# Side-chain chemistry of a minibinder against a Clostridium phage tail protein

A surface that mixes aromatic rings with lysines poses a double problem: a binder has to cover nonpolar groups while accommodating the positive charges beside them. Here that surface belongs to a phage tail protein from Clostridium, and the binder is a helical protein of 67 residues.

Target sequence: MNDIWISTLDRKEVLQFPWLPPQLPSYEQIGSDEEFETFNNGTYLLQGSVNNFGFELTGKLPQKAYAFNKSSFENTDKIISLLIRARRKNFAIRFVSSVNNKEVMNLVMAVGGFAYSYDKVGNVIYTATLKQWKVFE

Starting binder: SDEELFEEFREAAKGKDGQLVKLLERIKENSEAFRELVNAYREGKDDGFTLEEIVRLFADLIEELAS

Predicted structure:
């Protein structure tokens, strides 16, 4: 099973994506600077601006109960709300992805951009830009 | 028919993943699982999912039903 989760850092909101995007993010798309920096002063590991990596998620989310939903379609509006709030109020989220029941990505991210619309049957189409979070804010 | 829709899905899966085709054949041997897959497939087609979307979204459902 493959999965994507996002959450607030305090985990008061933890949301499983009901549908996965067609393109899952991977570290190979982030590039060869995966060492993420030697520390300037020992607290620098989380600052994504130093290595400038991130990715774009494009996909759909359900607005009704389909047999192939991985989680409740009610998560759709909560995911949209969290991404909008994180963008507007400039706070970090945690992004977790797994492939074949193995966690392959677990990062603290900024929401660099978010847009969504509705398809013919009312399901959501979205694009989200995620960037590794800067610690000093 | 249900079998015609299943064959359409199977043909699409051939171009992407041979293991998915094998899982589809296992589902076909289980009448309850087969009916569940066909219902989900019809729902997706009725709601305008592209063939690419159907193959991708249904792969995880097929793995679950085959287990």
């Amino acid at each position: 099973m493959n999965d994507i989760w996002i959450s607030t850092l305090d985990r008061k909101e933890v949301l499983q994506f009901p549908w996965l995007p067609p393109q899952l993010p991977s570290y190979e798309q982030i590039g060869s600077d995966e060492e993420f920096e030697t520390f300037n002063n020992g607290t620098y590991l989380l600052q994504g601006s130093v290595n400038n990596f991130g990715f774009e998620l494009t996909g759909k989310l359900p607005q009704k109960a389909y047999a192939f939903n991985k989680s409740s379609f009610e998560n759709t509006d909560k995911i949209i709300s969290l991404l909008i709030r994180a963008r507007r109020k400039n706070f970090a989220i945690r992004f977790v992805s797994s492939v074949n029941n193995k966690e392959v990505m677990n990062l603290v991210m900024a929401v660099g951009g978010f847009a969504y619309s509705y398809d013919k049957v009312g399901n959501v189409i979205y694009t989200a830009t995620l960037k590794q979070w800067k610690v000093f804010e | 028919s249900d079998e015609e829709l299943f064959e359409e899905f199977r043909e699409a899966a051939k171009g992407k993943d041979g293991q998915l085709v094998k899982l589809l054949e296992r589902i076909k041997e289980n009448s309850e699982a087969f009916r569940e897959l066909v219902n989900a497939y019809r729902e997706g087609k009725d709601d305008g999912f592209t063939l690419e979307e159907i193959v991708r979204l249904f792969a995880d459902l097929i793995e679950e039903l085959a287990s």

Structures and outcomes are computed rather than measured, with each swap's effect inferred from the modelled interface.

The site consists mostly of loops and includes target Trp19, Tyr66 and Phe68, along with Lys60, Lys64 and Lys70. The binder faces it with helices 3 and 4 and their connecting loop. Each round modifies the current lead, initially the starting binder, and is judged against it.

## The face of helix 4

Round 1. Carrying Glu53Arg, the design probably binds far more weakly than the current lead. Binder Glu53 forms a salt bridge with target Lys60, whereas the variant has no reliable placement. Arginine plausibly turns that attraction into repulsion.

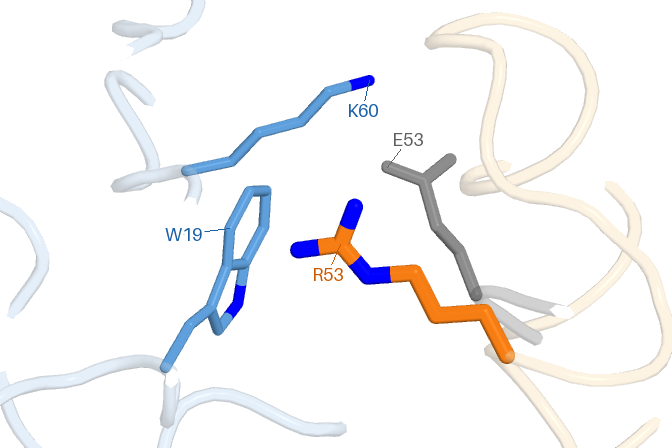
Glu53Arg overlaid on the earlier pose, with the old side chain gray, the new one orange, and target Trp19 and Lys60 blue. These views use one predicted model apiece and draw its polar contacts as dashes; the discussion ignores those that don't recur across predictions.

Round 2. Swapping in Phe58Trp is expected to leave a much weaker binder. The phenylalanine rests against target Phe68, and with tryptophan the binding geometry becomes uncertain. The larger ring may not fit.

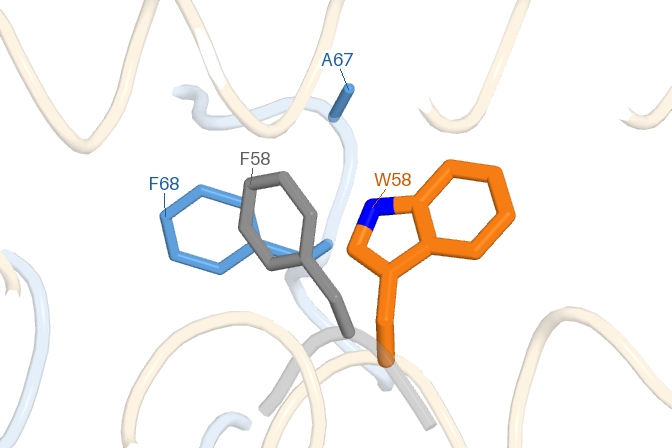
Phe58Trp with target Ala67 and Phe68.

Round 3. Phe58Ile on the binder sends predicted binding sharply down. No dependable pose remains, suggesting that a branched aliphatic group cannot replace a flat ring against target Phe68.

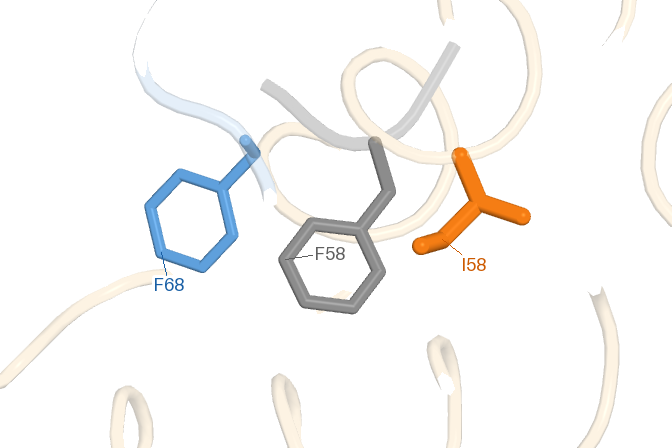
Phe58Ile overlaid on the earlier pose, with target Phe68.

Round 4. The computed outcome of Leu57Pro is a greatly destabilized complex. Leucine touches target Trp19 and Phe68, while the variant cannot be placed with confidence. Proline offers less nonpolar reach and lacks a backbone NH, so it probably disrupts both this packing and helix 4.

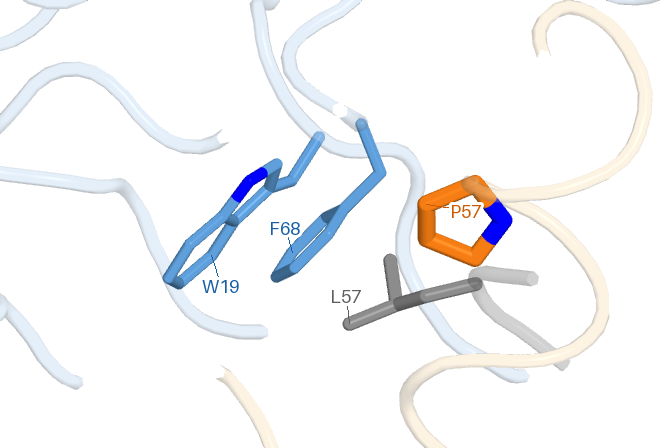
Leu57Pro with target Trp19 and Phe68.

## Around the target's aromatic rings

Round 5. Carrying Glu43Gln and Phe49Gly, the binder is probably far weaker. In the current lead, Glu43 on helix 3 lies against target Tyr66, and loop residue Phe49 meets target Trp19, Tyr66 and Phe68. The variant has no clear docking position. Losing the ring is a plausible cause, but neither swap is tested alone.

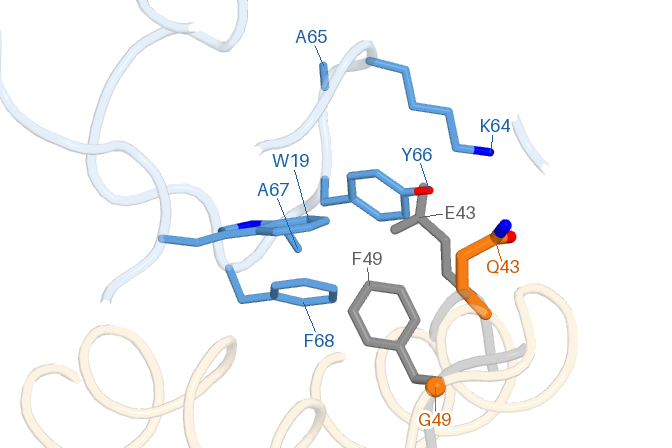
Glu43Gln and Phe49Gly overlaid on the earlier pose, with target Trp19, Lys64, Tyr66 and Phe68.

Round 6. Swapping in Phe49Lys is predicted to weaken binding greatly. A flexible, charged chain replaces the ring that meets the target's aromatic cluster, and the pose becomes unreliable. Together with the glycine variant, this suggests a need for nonpolar bulk here.

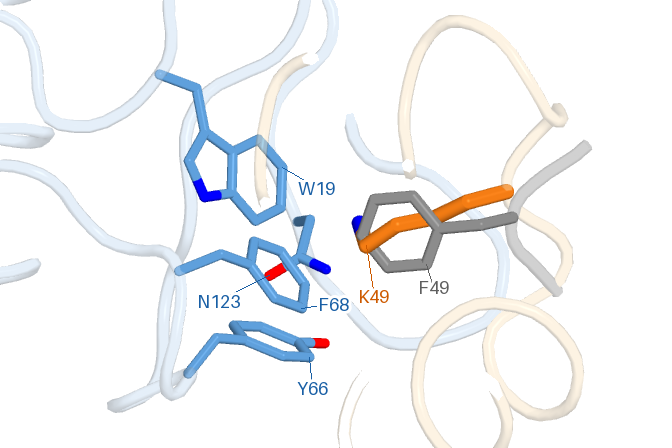
Phe49Lys overlaid on the earlier pose, with target Trp19, Tyr66, Phe68 and Asn123.

Round 7. With Phe58Lys on the binder, modelled binding is down. The ring facing target Phe68 is gone, and no trustworthy arrangement emerges. The contacts do not explain why lysine costs less than isoleucine or tryptophan.

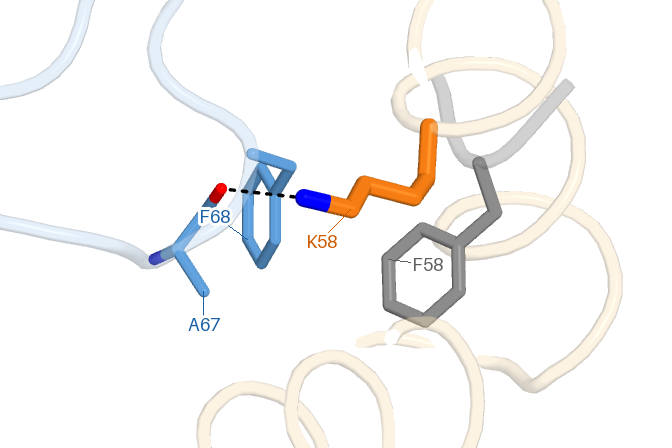
Phe58Lys with target Ala67 and Phe68.

Round 8. The predicted outcome of Phe58His is a less stable complex. Histidine keeps the contact with target Phe68, although binder Phe49 loses its own contact with that residue. A smaller, more polar ring appears to be only a partial substitute for phenylalanine.

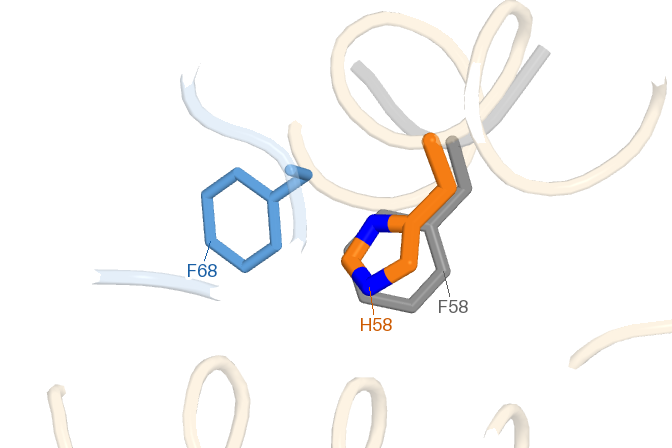
Phe58His with target Phe68.

## Acidic residues of helices 3 and 4

Round 9. Carrying Asp47Val, the design probably binds about as well as the current lead. Aspartate forms a salt bridge with target Lys64, hydrogen-bonds to Tyr66, and touches Tyr66 and Val121. Valine instead lies against target Trp19 and Tyr66.

Target Lys60 gains hydrogen bonds to the binder's backbone at Val47 and Gly48 and a contact with Phe49, but loses its salt bridge to Glu53. Binder Arg56 also loses its hydrogen bond to the backbone of target Leu20. Gains and losses may cancel, and the swap is not kept.

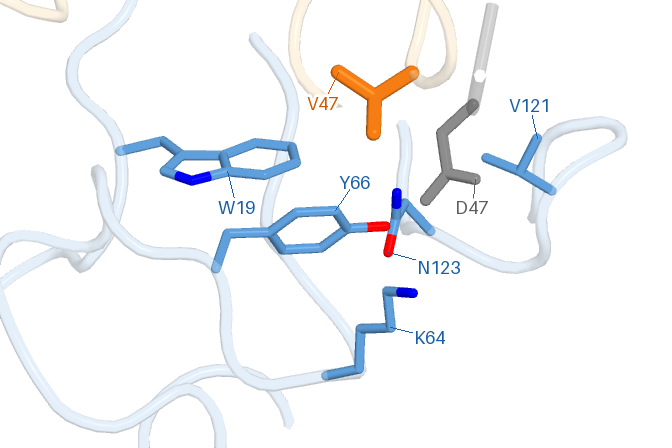
Asp47Val with target Trp19, Lys64, Tyr66 and Val121.

Round 10. Swapping in Glu43Tyr is expected to leave a roughly equal binder. Both side chains lean on target Tyr66, so this contact seems not to require a charge. Glutamate stays.

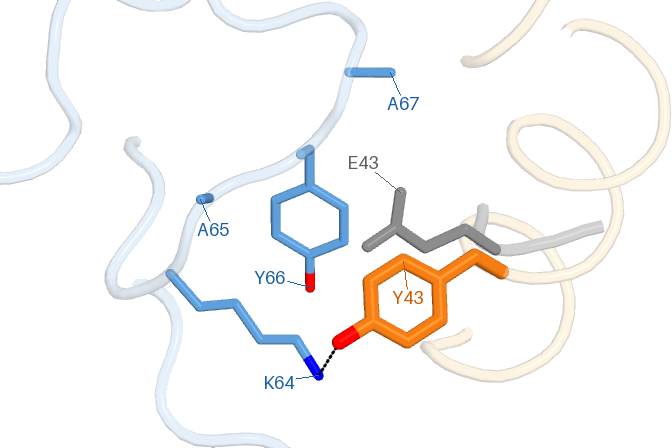
Glu43Tyr with target Lys64, Ala65, Tyr66 and Ala67.

Round 11. Glu53Tyr on the binder takes computed binding far down. Tyrosine cannot form the salt bridge to target Lys60, and the variant's placement is uncertain. Since neutral and positive replacements both fare badly, the acid itself probably matters.

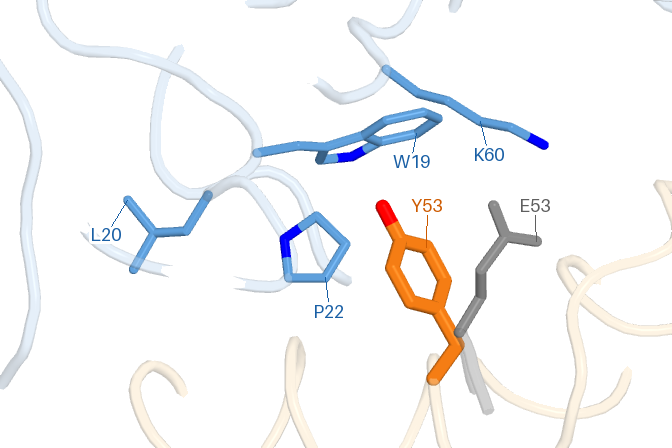
Glu53Tyr with target Trp19, Leu20, Pro22 and Lys60.

## Behind the contact surface

Round 12. The modelled outcome of Gly15Ile with Leu51Met is a more stable complex, and this variant becomes the current lead. Neither position 15 in helix 1 nor position 51 in helix 4 touches the target consistently, before or after, and binder Phe49 loses contact with target Phe68. The contacts therefore do not explain the gain. An effect on the binder's own fold is possible, but neither swap can be credited separately.

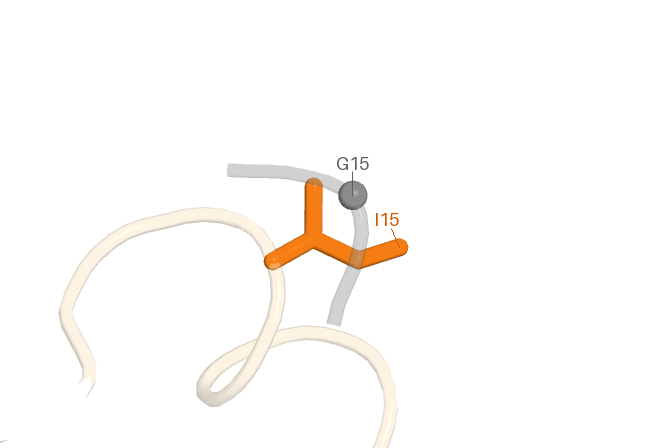
Gly15Ile, with no target residue near enough to be drawn.

## Along helix 4

Round 13. Carrying Arg56Tyr, the binder is probably weaker than the current lead. Tyrosine preserves arginine's packing against target Pro21 and Pro22, but not its hydrogen bond to the Leu20 backbone. That loss apparently outweighs the return of contact between binder Phe49 and target Phe68.

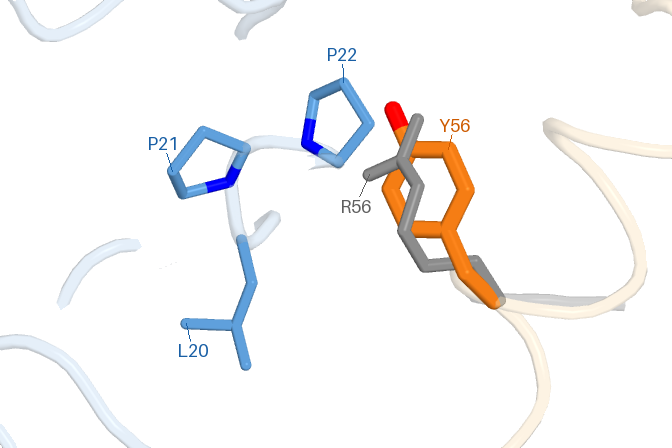
Arg56Tyr with target Leu20, Pro21 and Pro22.

Round 14. Swapping in Leu61Tyr is predicted to give a stronger binder, and the swap joins the current lead. Both residues contact target Ala67 and Phe68. With the partners unchanged, the benefit may come from a broad ring covering them more fully.

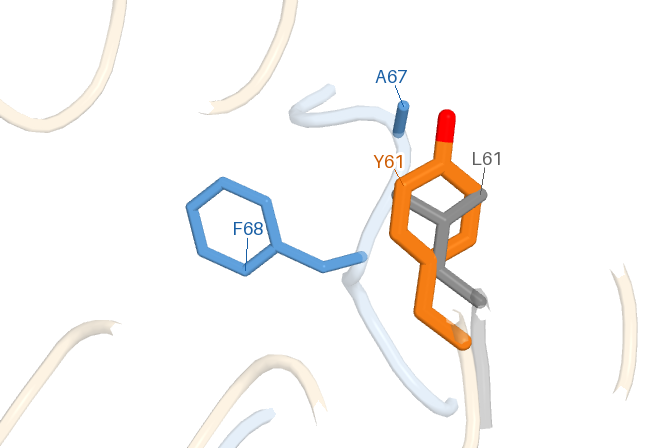
Leu61Tyr with target Ala67 and Phe68.

Round 15. With Asp60Ile on the binder, expected binding is down. Isoleucine still touches target Met1 but gives up aspartate's salt bridge to Lys70, and binder Arg56 loses contact with target Pro21. Added nonpolar surface seems a poor exchange for the charge pair.

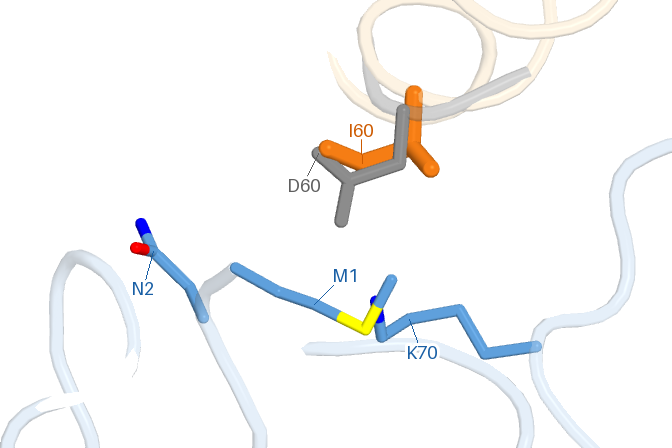
Asp60Ile with target Met1, Asn2 and Lys70.

Round 16. The computed outcome of Tyr61His is a much less stable complex. Histidine still meets target Ala67 and Phe68, while binder Arg56 again parts from target Pro21. These contacts hardly account for so large a drop. Since leucine and tyrosine both do better, nonpolar surface may matter more here than simply having a ring.

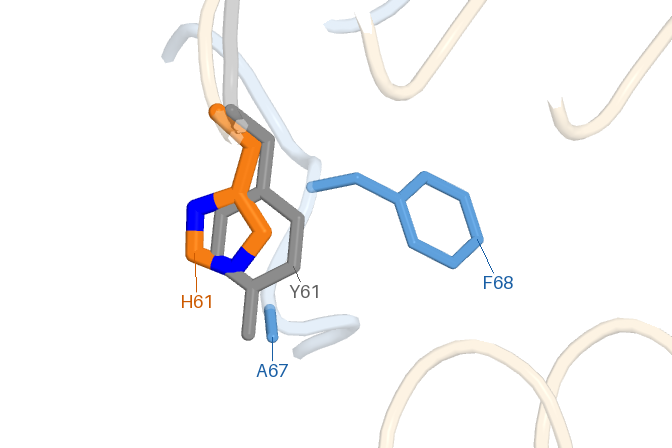
Tyr61His with target Ala67 and Phe68.

## Helix 3 and its neighbors

Round 17. Carrying Asp47Met, the binder is probably far weaker. Methionine settles against target Trp19, Tyr66 and Phe68, giving up aspartate's polar bonds to Lys64 and Tyr66 and its contact with Val121. The salt bridges from binder Glu43 to target Lys64 and from binder Glu53 to target Lys60 also disappear, as does the contact of binder Arg56 with target Pro21. Unlike valine, methionine brings no new backbone hydrogen bonds, which may explain the difference, although the two swaps are made in different leads.

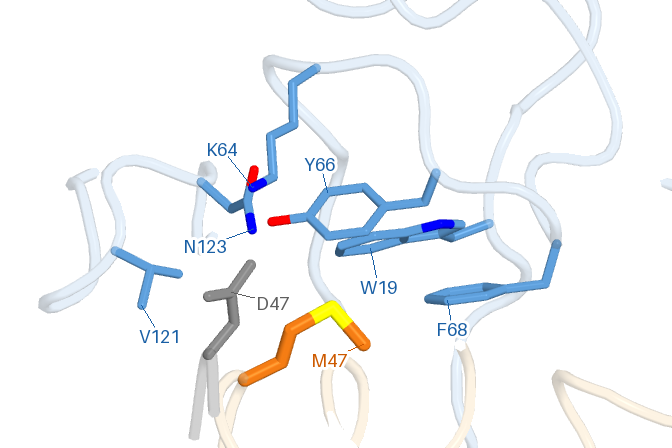
Asp47Met with target Trp19, Lys64, Tyr66, Phe68 and Val121.

Round 18. Swapping in Glu43Tyr and Leu57Val is expected to leave a much weaker binder. In the current lead, Glu43 touches target Tyr66 and pairs with Lys64, while binder Leu57 meets target Trp19 and Phe68. The variant has no convincing pose. The earlier tolerance of Glu43Tyr points toward valine, which is shorter than leucine and less suited to helices. However, Glu43 lacks its salt bridge in that earlier lead, so both swaps may contribute.

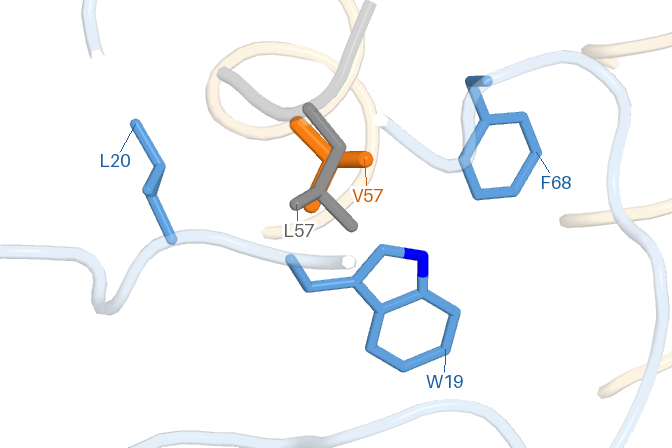
Leu57Val with target Trp19, Leu20 and Phe68.

Round 19. Gly44Ala on the binder moves predicted binding up, and the swap is kept. Glycine makes no lasting contact with the target, whereas alanine's methyl group reaches target Phe68. It may fill a small gap while also steadying helix 3.

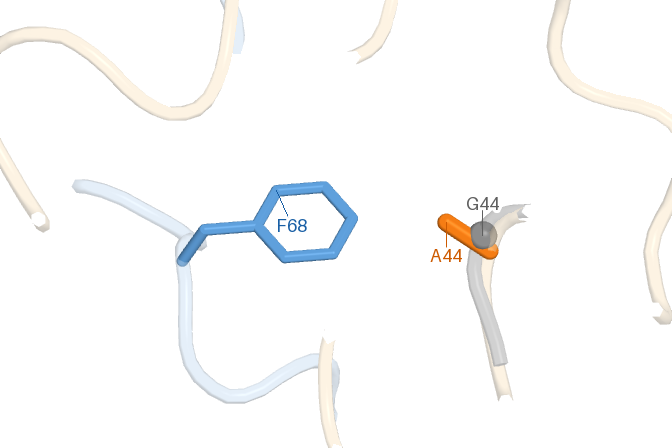
Gly44Ala with target Phe68.

## The whole interface

The best design combines Gly15Ile, Gly44Ala, Leu51Met and Leu61Tyr. Its interface is modelled with confidence, and its predicted binding is far better than that of the starting binder.

Final binder: SDEELFEEFREAAKIKDGQLVKLLERIKENSEAFRELVNAYREAKDDGFTMEEIVRLFADYIEELAS

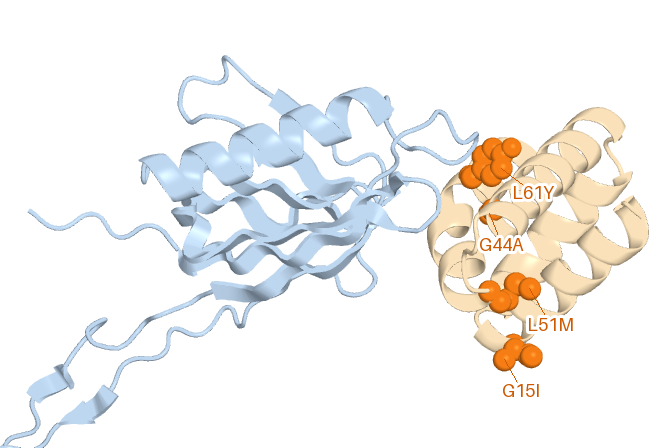
The final complex, with the target pale blue, the binder pale orange, and side chains that differ from the start as orange spheres.

The predictions favor a nonpolar patch centered on target Phe68. Binder Phe49 and Leu57 span that ring and target Trp19, with Phe49 also reaching Tyr66. Phenylalanine at binder position 58, tyrosine at 61 and a small alanine at 44 complete the patch. Away from the target, Ile15 and Met51 are favored as a pair.

Around the patch, the predictions favor acids facing the target's lysines: binder Glu53 at Lys60, Asp60 at Lys70, and Asp47 and Glu43 at Lys64. Binder Arg56 and Asp60 add hydrogen bonds to the target backbone at Leu20 and Asn2, respectively. Tyrosine at 43 and valine at 47 are each tolerated in the starting binder, without evident gain.

The modelled results argue against replacing Phe58 with larger, branched or polar residues, and against lysine at 49, proline and probably valine at 57, histidine at 61 and methionine at 47. They also disfavor giving up the acids at 53 and 60, or trading the hydrogen bond of Arg56 for packing alone.